Biochemist: The target is a CSD domain-containing protein from Actinomycetes, with this sequence: MVPATVYRWKPTNGTGVIRTDDGTYVWFHVSDLDGLRYADVHEGLPVEVVIDWTPQDKFECRAEHVRPPSPLSAP

The starting minibinder is: SERRARRRLKKLRFLLNLPEFRAEPEFSRRVRAAADAFAAFYFSTSDPGNRALALEFFKESILRIAARARRNGKPELADRFERMYDRVFGQ

Computed backbone of the complex, before any changes:
Amino acid sequence: MVPATVYRWKPTNGTGVIRTDDGTYVWFHVSDLDGLRYADVHEGLPVEVVIDWTPQDKFECRAEHVRPPSPLSAP
Amino acid sequence: SERRARRRLKKLRFLLNLPEFRAEPEFSRRVRAAADAFAAFYFSTSDPGNRALALEFFKESILRIAARARRNGKPELADRFERMYDRVFGQ
């Protein structure tokens, strides 16, 4: 898993884009949310992502899992 | 209608308790996440256009999960999700 942030969110399509801290853009669908609720998703939400390096549309990768940040990542 | 949306959610949750879906907890979790997202979106609005959009993304979500099962070398599971789609949406 890598630390990331929700970069773009389209609630009417149930899809979005996550940007990792190192600058990778990862496409995701609501079915990839794992421990996060649809209603809680917004642009800027901190997450952790498991990347699936299978291309999706214009993106070189998609999410395997989109999860809440690890508790060990917080100060 | 709200009654029909609730009936579809109930039917989907019933189908997910069948052994073939309980044997696949990761894929079943993805379906539950899609259903919860649909419910959250559908019941947060009274606008018919937004409700139609909610239904469409729910349908597409099931088909995307079936496609994921196929990509993961599980074509029989993909077929089961496609049959679930027909049973939940095809009336």

Structural biologist: All the structures and binding effects here are computed predictions, with no experimental measurements behind them.

Biochemist: Take that binder as the template, our running best. True or false: R30->H + A37->E strengthens binding.

Structural biologist: False; predicted binding gets far weaker. In the template, binder R30 forms salt bridges with target D32 and E64, while A37 nestles against target V30 and Y38. The variant cannot be placed reliably. Losing a positive charge beside acids and pushing glutamate against nonpolar groups could both hurt.

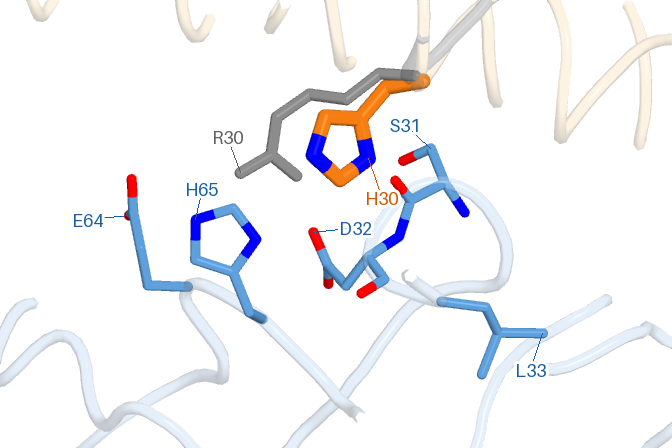
R30->H on the template's pose near target S31, D32 and E64, with the old side chain gray, the new one orange and target residues blue. In every panel, a dashed line is a polar contact in that particular model; some don't hold up in repeat predictions, and the text doesn't count them.

Biochemist: Should R4->Q + F58->L go into the affinity-maturation round?

Structural biologist: No; it seems to undermine predicted binding badly, leaving no convincing complex. Neither binder R4 in helix 1 nor F58 in helix 4 steadily touches the target, so the contacts don't explain this.

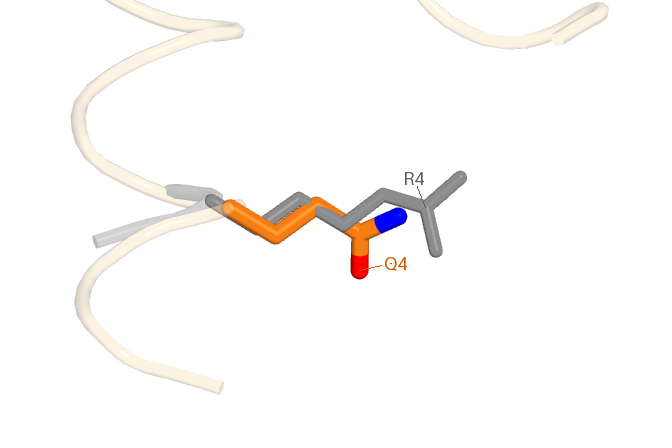
R4->Q on the template's pose, with no target residue close enough to draw.

Biochemist: Would ordering R29->H + S61->F give me a better binder than I have now?

Structural biologist: No, a much worse one is predicted, with no dependable binding mode. Binder R29 in helix 3 normally pairs with target D34, and S61 in helix 4 hydrogen-bonds to target H29. Histidine probably cannot keep the salt bridge, and phenylalanine may crowd the serine's spot.

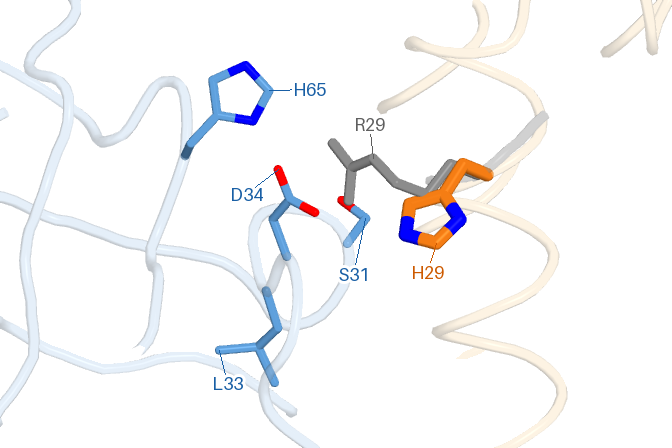
R29->H on the template's pose, near target L33, D34 and H65.

Biochemist: Does A37->S + I65->M weaken the interaction?

Structural biologist: Yes, it greatly weakens the modelled interaction. The edits alter where binder A37 meets target V30 and Y38, and where I65 leans on target S31. Both look mild, and without a trustworthy structure for the variant, the cause is unclear.

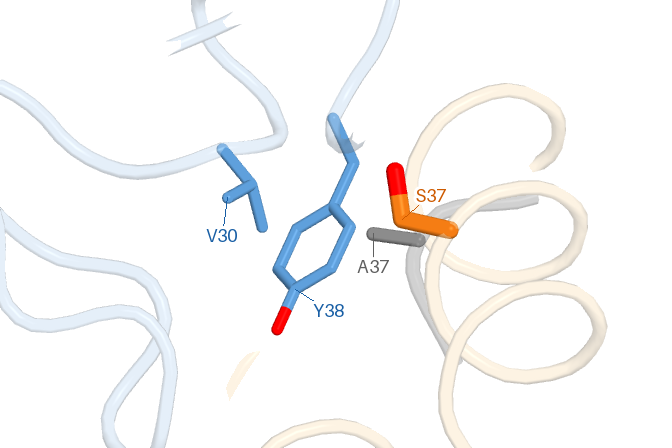
A37->S on the template's pose, beside target V30 and Y38.

Biochemist: With R29->H + R30->L, is binding tightened or loosened?

Structural biologist: Loosened a great deal, by the look of the prediction, which finds no clear placement. These neighbouring binder arginines engage target D32, D34 and E64 and hydrogen-bond to its backbone. Leucine and a mostly neutral histidine presumably leave that acidic patch short of partners.

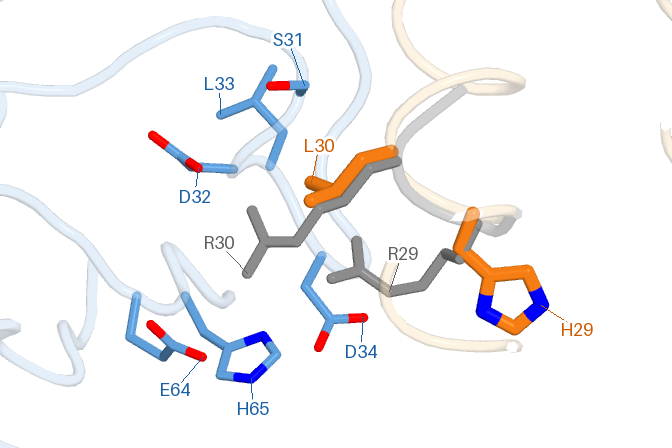
R29->H + R30->L on the template's pose, facing target D32, D34 and E64.

Biochemist: Does A33->N + E56->R strengthen binding?

Structural biologist: Yes, predicted binding strengthens greatly, and this becomes the template. Binder A33 only grazes the target, whereas N33 hydrogen-bonds to the backbone of target V30 and L33. Binder position 56 has no steady contact before or after. Meanwhile, binder R29 lets go of target H65, and F41 of target Y38. The new hydrogen bonds are a plausible explanation, though the charge reversal may contribute.

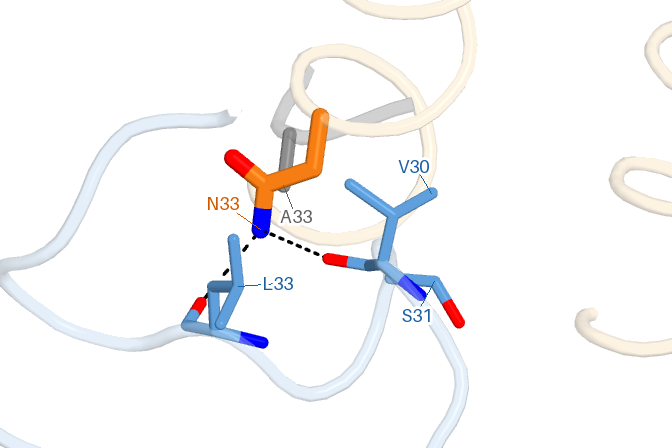
A33->N beside target V30, S31 and L33.

Biochemist: True or false: R64->K + I65->L strengthens binding.

Structural biologist: False; computed binding gets far weaker, and the binder's position becomes uncertain. Binder R64 lies against target W27 and H29 and hydrogen-bonds to Q56, while I65 meets target S31. Lysine keeps the charge but lacks arginine's flat guanidinium group, and leucine branches differently, so shape may matter here.

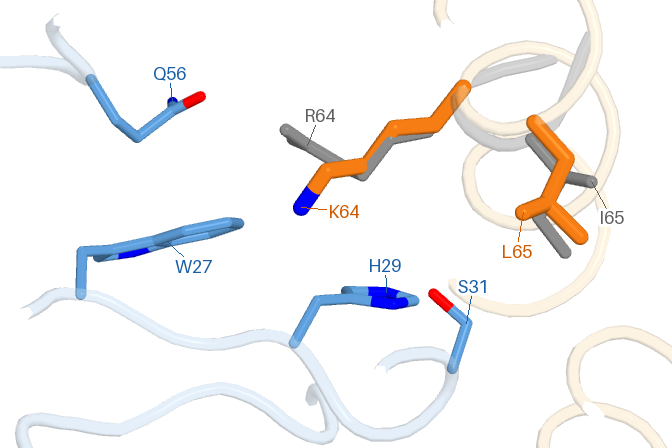
R64->K + I65->L on the template's pose, near target W27, H29, S31 and Q56.

Biochemist: Should A40->L + R68->Y go into the maturation round?

Structural biologist: No; it is expected to undermine binding severely, and no credible complex emerges. Binder R68 forms salt bridges with target D32 and D52, which tyrosine cannot replace. Leucine may also fit poorly where binder A40 rests against target Y38.

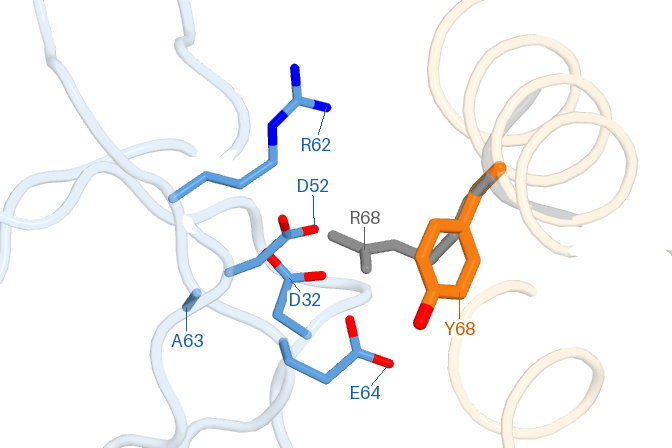
R68->Y on the template's pose, near target D32, D52 and A63.

Biochemist: Would ordering N33->I + A37->N give me a better binder?

Structural biologist: Yes, a much better one by prediction, so it is the new template. The binder shifts, and I33 gives up the asparagine's hydrogen bonds, merely brushing target L33 and D34. Binder N37 now hydrogen-bonds to target R37 and the L36 backbone, and sits against R37 and Y38. Binder A40 also meets target R37, and F41 regains target Y38. Helix 3 seems to have moved its polar anchor one turn along, though neither edit is tested alone.

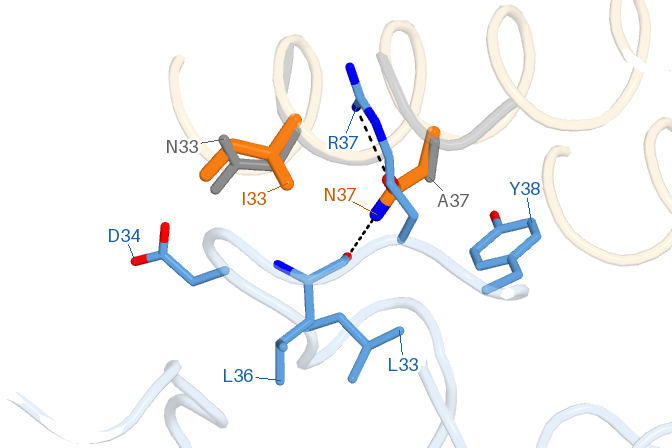
N33->I + A37->N near target L33, L36, R37 and Y38, with the old binder laid onto the variant's pose.

Biochemist: Does A40->W + R64->D weaken the interaction?

Structural biologist: Yes, the predicted interaction weakens sharply. Binder W40 still touches target R37 and adds A39, but N37 loses its bond to the target L36 backbone. Binder D64 gains a salt bridge with target R62 and a hydrogen bond to S31, yet abandons W27 and H29 and sits near the acidic D32. Those costs apparently outweigh the gains.

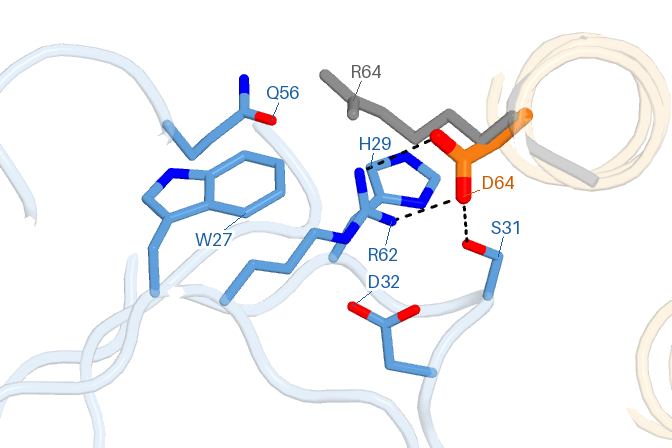
R64->D among target W27, H29, S31, D32 and R62.

Biochemist: With I33->Y + F41->I, is binding tightened or loosened?

Structural biologist: Much loosened, going by the model. Binder Y33 settles against target D34, and I41 keeps contact with target Y38. However, binder N37 trades its backbone bond from target L36 to Y38 and stops nestling against Y38, while A40 leaves target R37. The edits may unseat this stretch of helix 3.

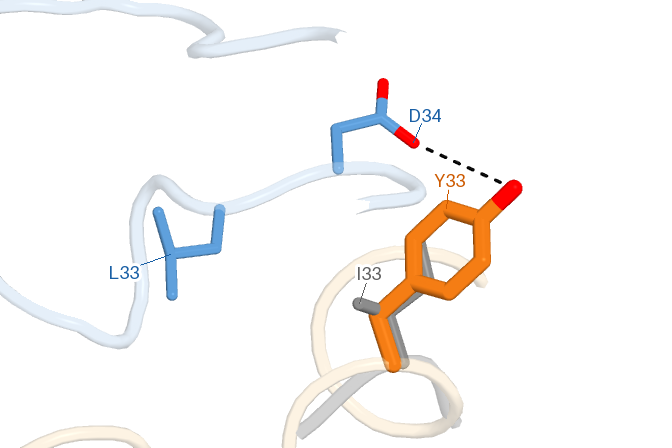
I33->Y beside target L33 and D34.

Biochemist: Does R30->N + R64->H strengthen binding?

Structural biologist: No, predicted binding gets weaker, though less drastically than in the earlier losses. Binder N30 drops the arginine's bonds to target E64 and only skims H65. Binder H64 stays against target W27 and H29 and hydrogen-bonds to R62, which may soften the damage. Binder R68 also loses its links to target D52 and A63.

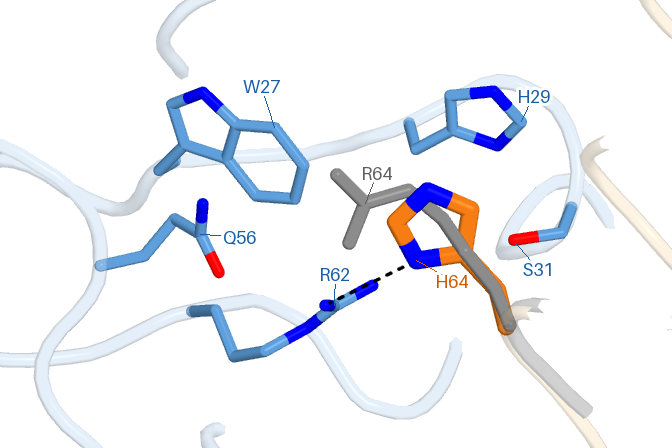
R64->H near target W27, H29 and R62.

Biochemist: True or false: E60->N + S61->L strengthens binding.

Structural biologist: False; modelled binding is far weaker, and the binder docks differently. Binder E60 hydrogen-bonds to target H29, but N60 finds no lasting partner. Binder S61 fits against target S31, which L61 hardly contacts despite its size. The leucine may prevent helix 4 from approaching as before.

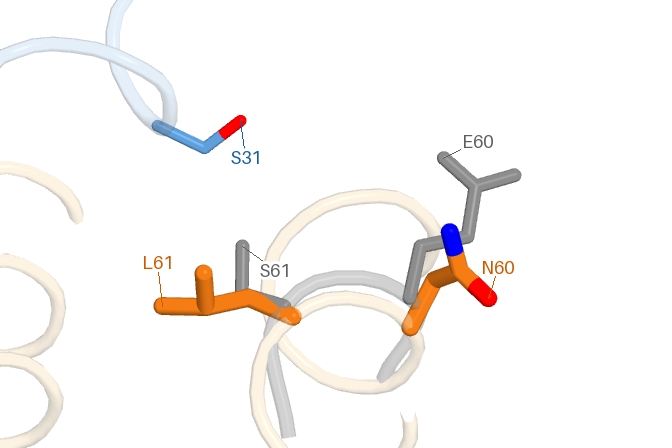
E60->N + S61->L near target S31, with the old binder laid onto the variant's pose.

Biochemist: Should N37->T + S61->H go into the maturation round?

Structural biologist: No; it appears to undermine computed binding heavily, with no well-defined complex. Threonine probably cannot reproduce binder N37's hydrogen bonds to target L36 and R37, and histidine again adds bulk opposite target S31.

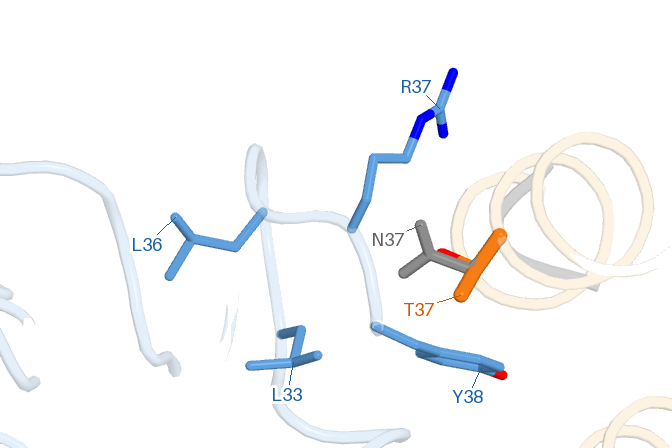
N37->T on the template's pose, near target L36, R37 and Y38.

Biochemist: Would ordering I33->D + F57->Y give me a better binder?

Structural biologist: No, a far worse one is expected, in a different orientation. Binder D33 hydrogen-bonds to the target G35 backbone but brings negative charge close to D34. Binder F57 nests among target T12, N13, G14, V30 and Y38, whereas Y57 ends up against target W27 and H29. Charge repulsion or a lack of room for the hydroxyl could be responsible.

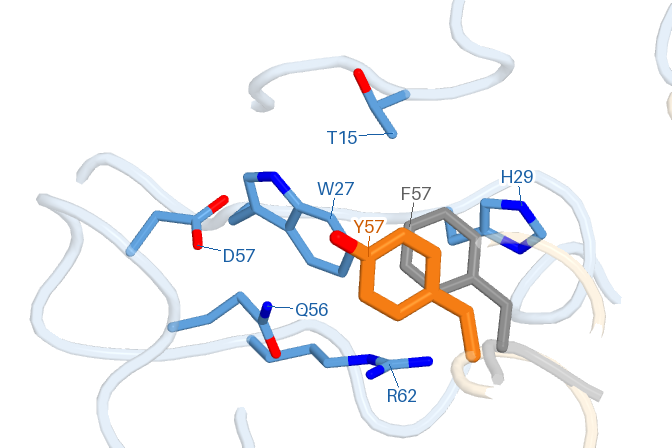
F57->Y near target W27, H29 and R62, with the old binder laid onto the variant's pose.

Biochemist: Does F57->M + S61->W weaken the interaction?

Structural biologist: Yes, the prediction is much weaker, and the complex rearranges. Binder M57 lies by target W27 and H29, away from the phenylalanine's pocket. Binder W61 leaves target S31 to hydrogen-bond with D32 and touch E64. These contacts seem a poor substitute for the template's fit.

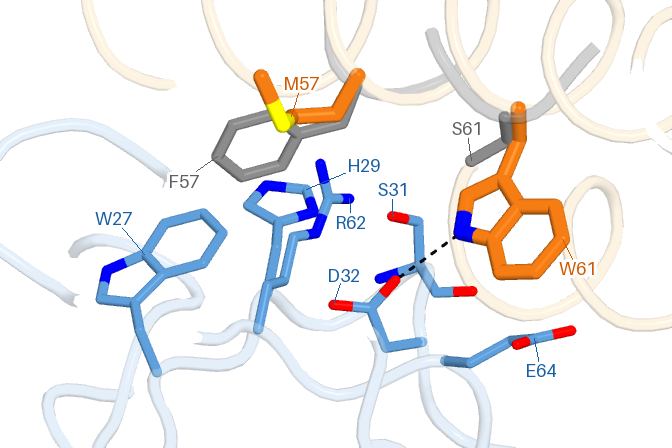
F57->M + S61->W near target W27, H29, D32 and E64, with the old binder laid onto the variant's pose.

Biochemist: With F57->Y + R68->K, is binding tightened or loosened?

Structural biologist: Greatly loosened, as predicted, with no reliable structure to inspect. Tyrosine may again misfit the pocket by target N13 and V30. Lysine keeps binder R68's charge but may not span target D32, D52 and the A63 backbone as arginine does.

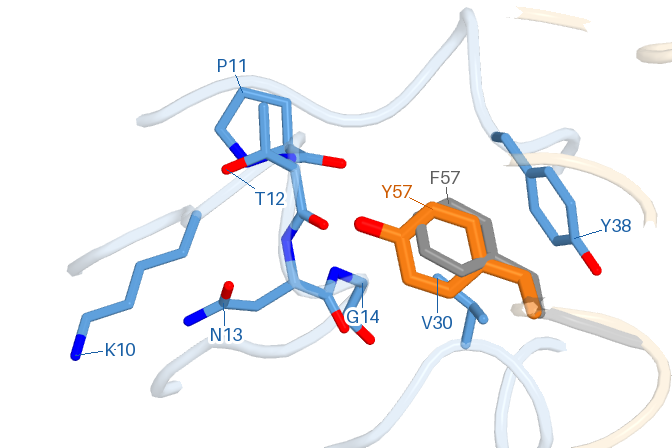
F57->Y on the template's pose, among target T12, N13, G14, V30 and Y38.

Biochemist: Which design comes out best overall?

Structural biologist: The current template, carrying A33->I + A37->N + E56->R relative to the start, and predicted to bind far better than that design: SERRARRRLKKLRFLLNLPEFRAEPEFSRRVRIAADNFAAFYFSTSDPGNRALALRFFKESILRIAARARRNGKPELADRFERMYDRVFGQ

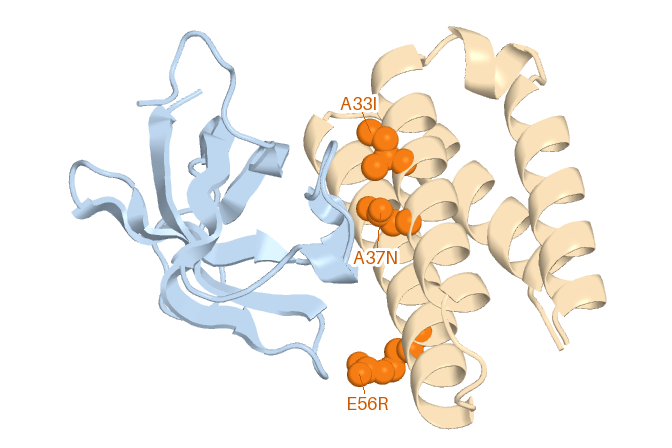
The whole final complex, with the target pale blue, the binder pale orange and side chains that differ from the start as orange spheres.

Biochemist: What does this target want from a binder?

Structural biologist: The predictions favor an interface built on helices 3 and 4, although paired edits make each position's role an inference. They favor binder arginines at 29, 30 and 68, reaching target D34, E64, and D32 with D52, respectively. Binder position 37 suits asparagine, bonding to target L36 and R37, alongside isoleucine at 33, a small alanine at 40 and phenylalanine at 41.

On helix 4, they favor phenylalanine at 57 in the pocket around target N13, V30 and Y38, with binder R56 bonding to the target T12 backbone. They also favor glutamate at 60 for target H29, a small serine at 61 against target S31, and arginine at 64 across target W27 and H29.

On the binder, they argue against bulk at 40 or 61, acids at 33 or 64 near the target's aspartates, and assuming that lysine can stand in for arginine at 64 or 68, or tyrosine for phenylalanine at 57.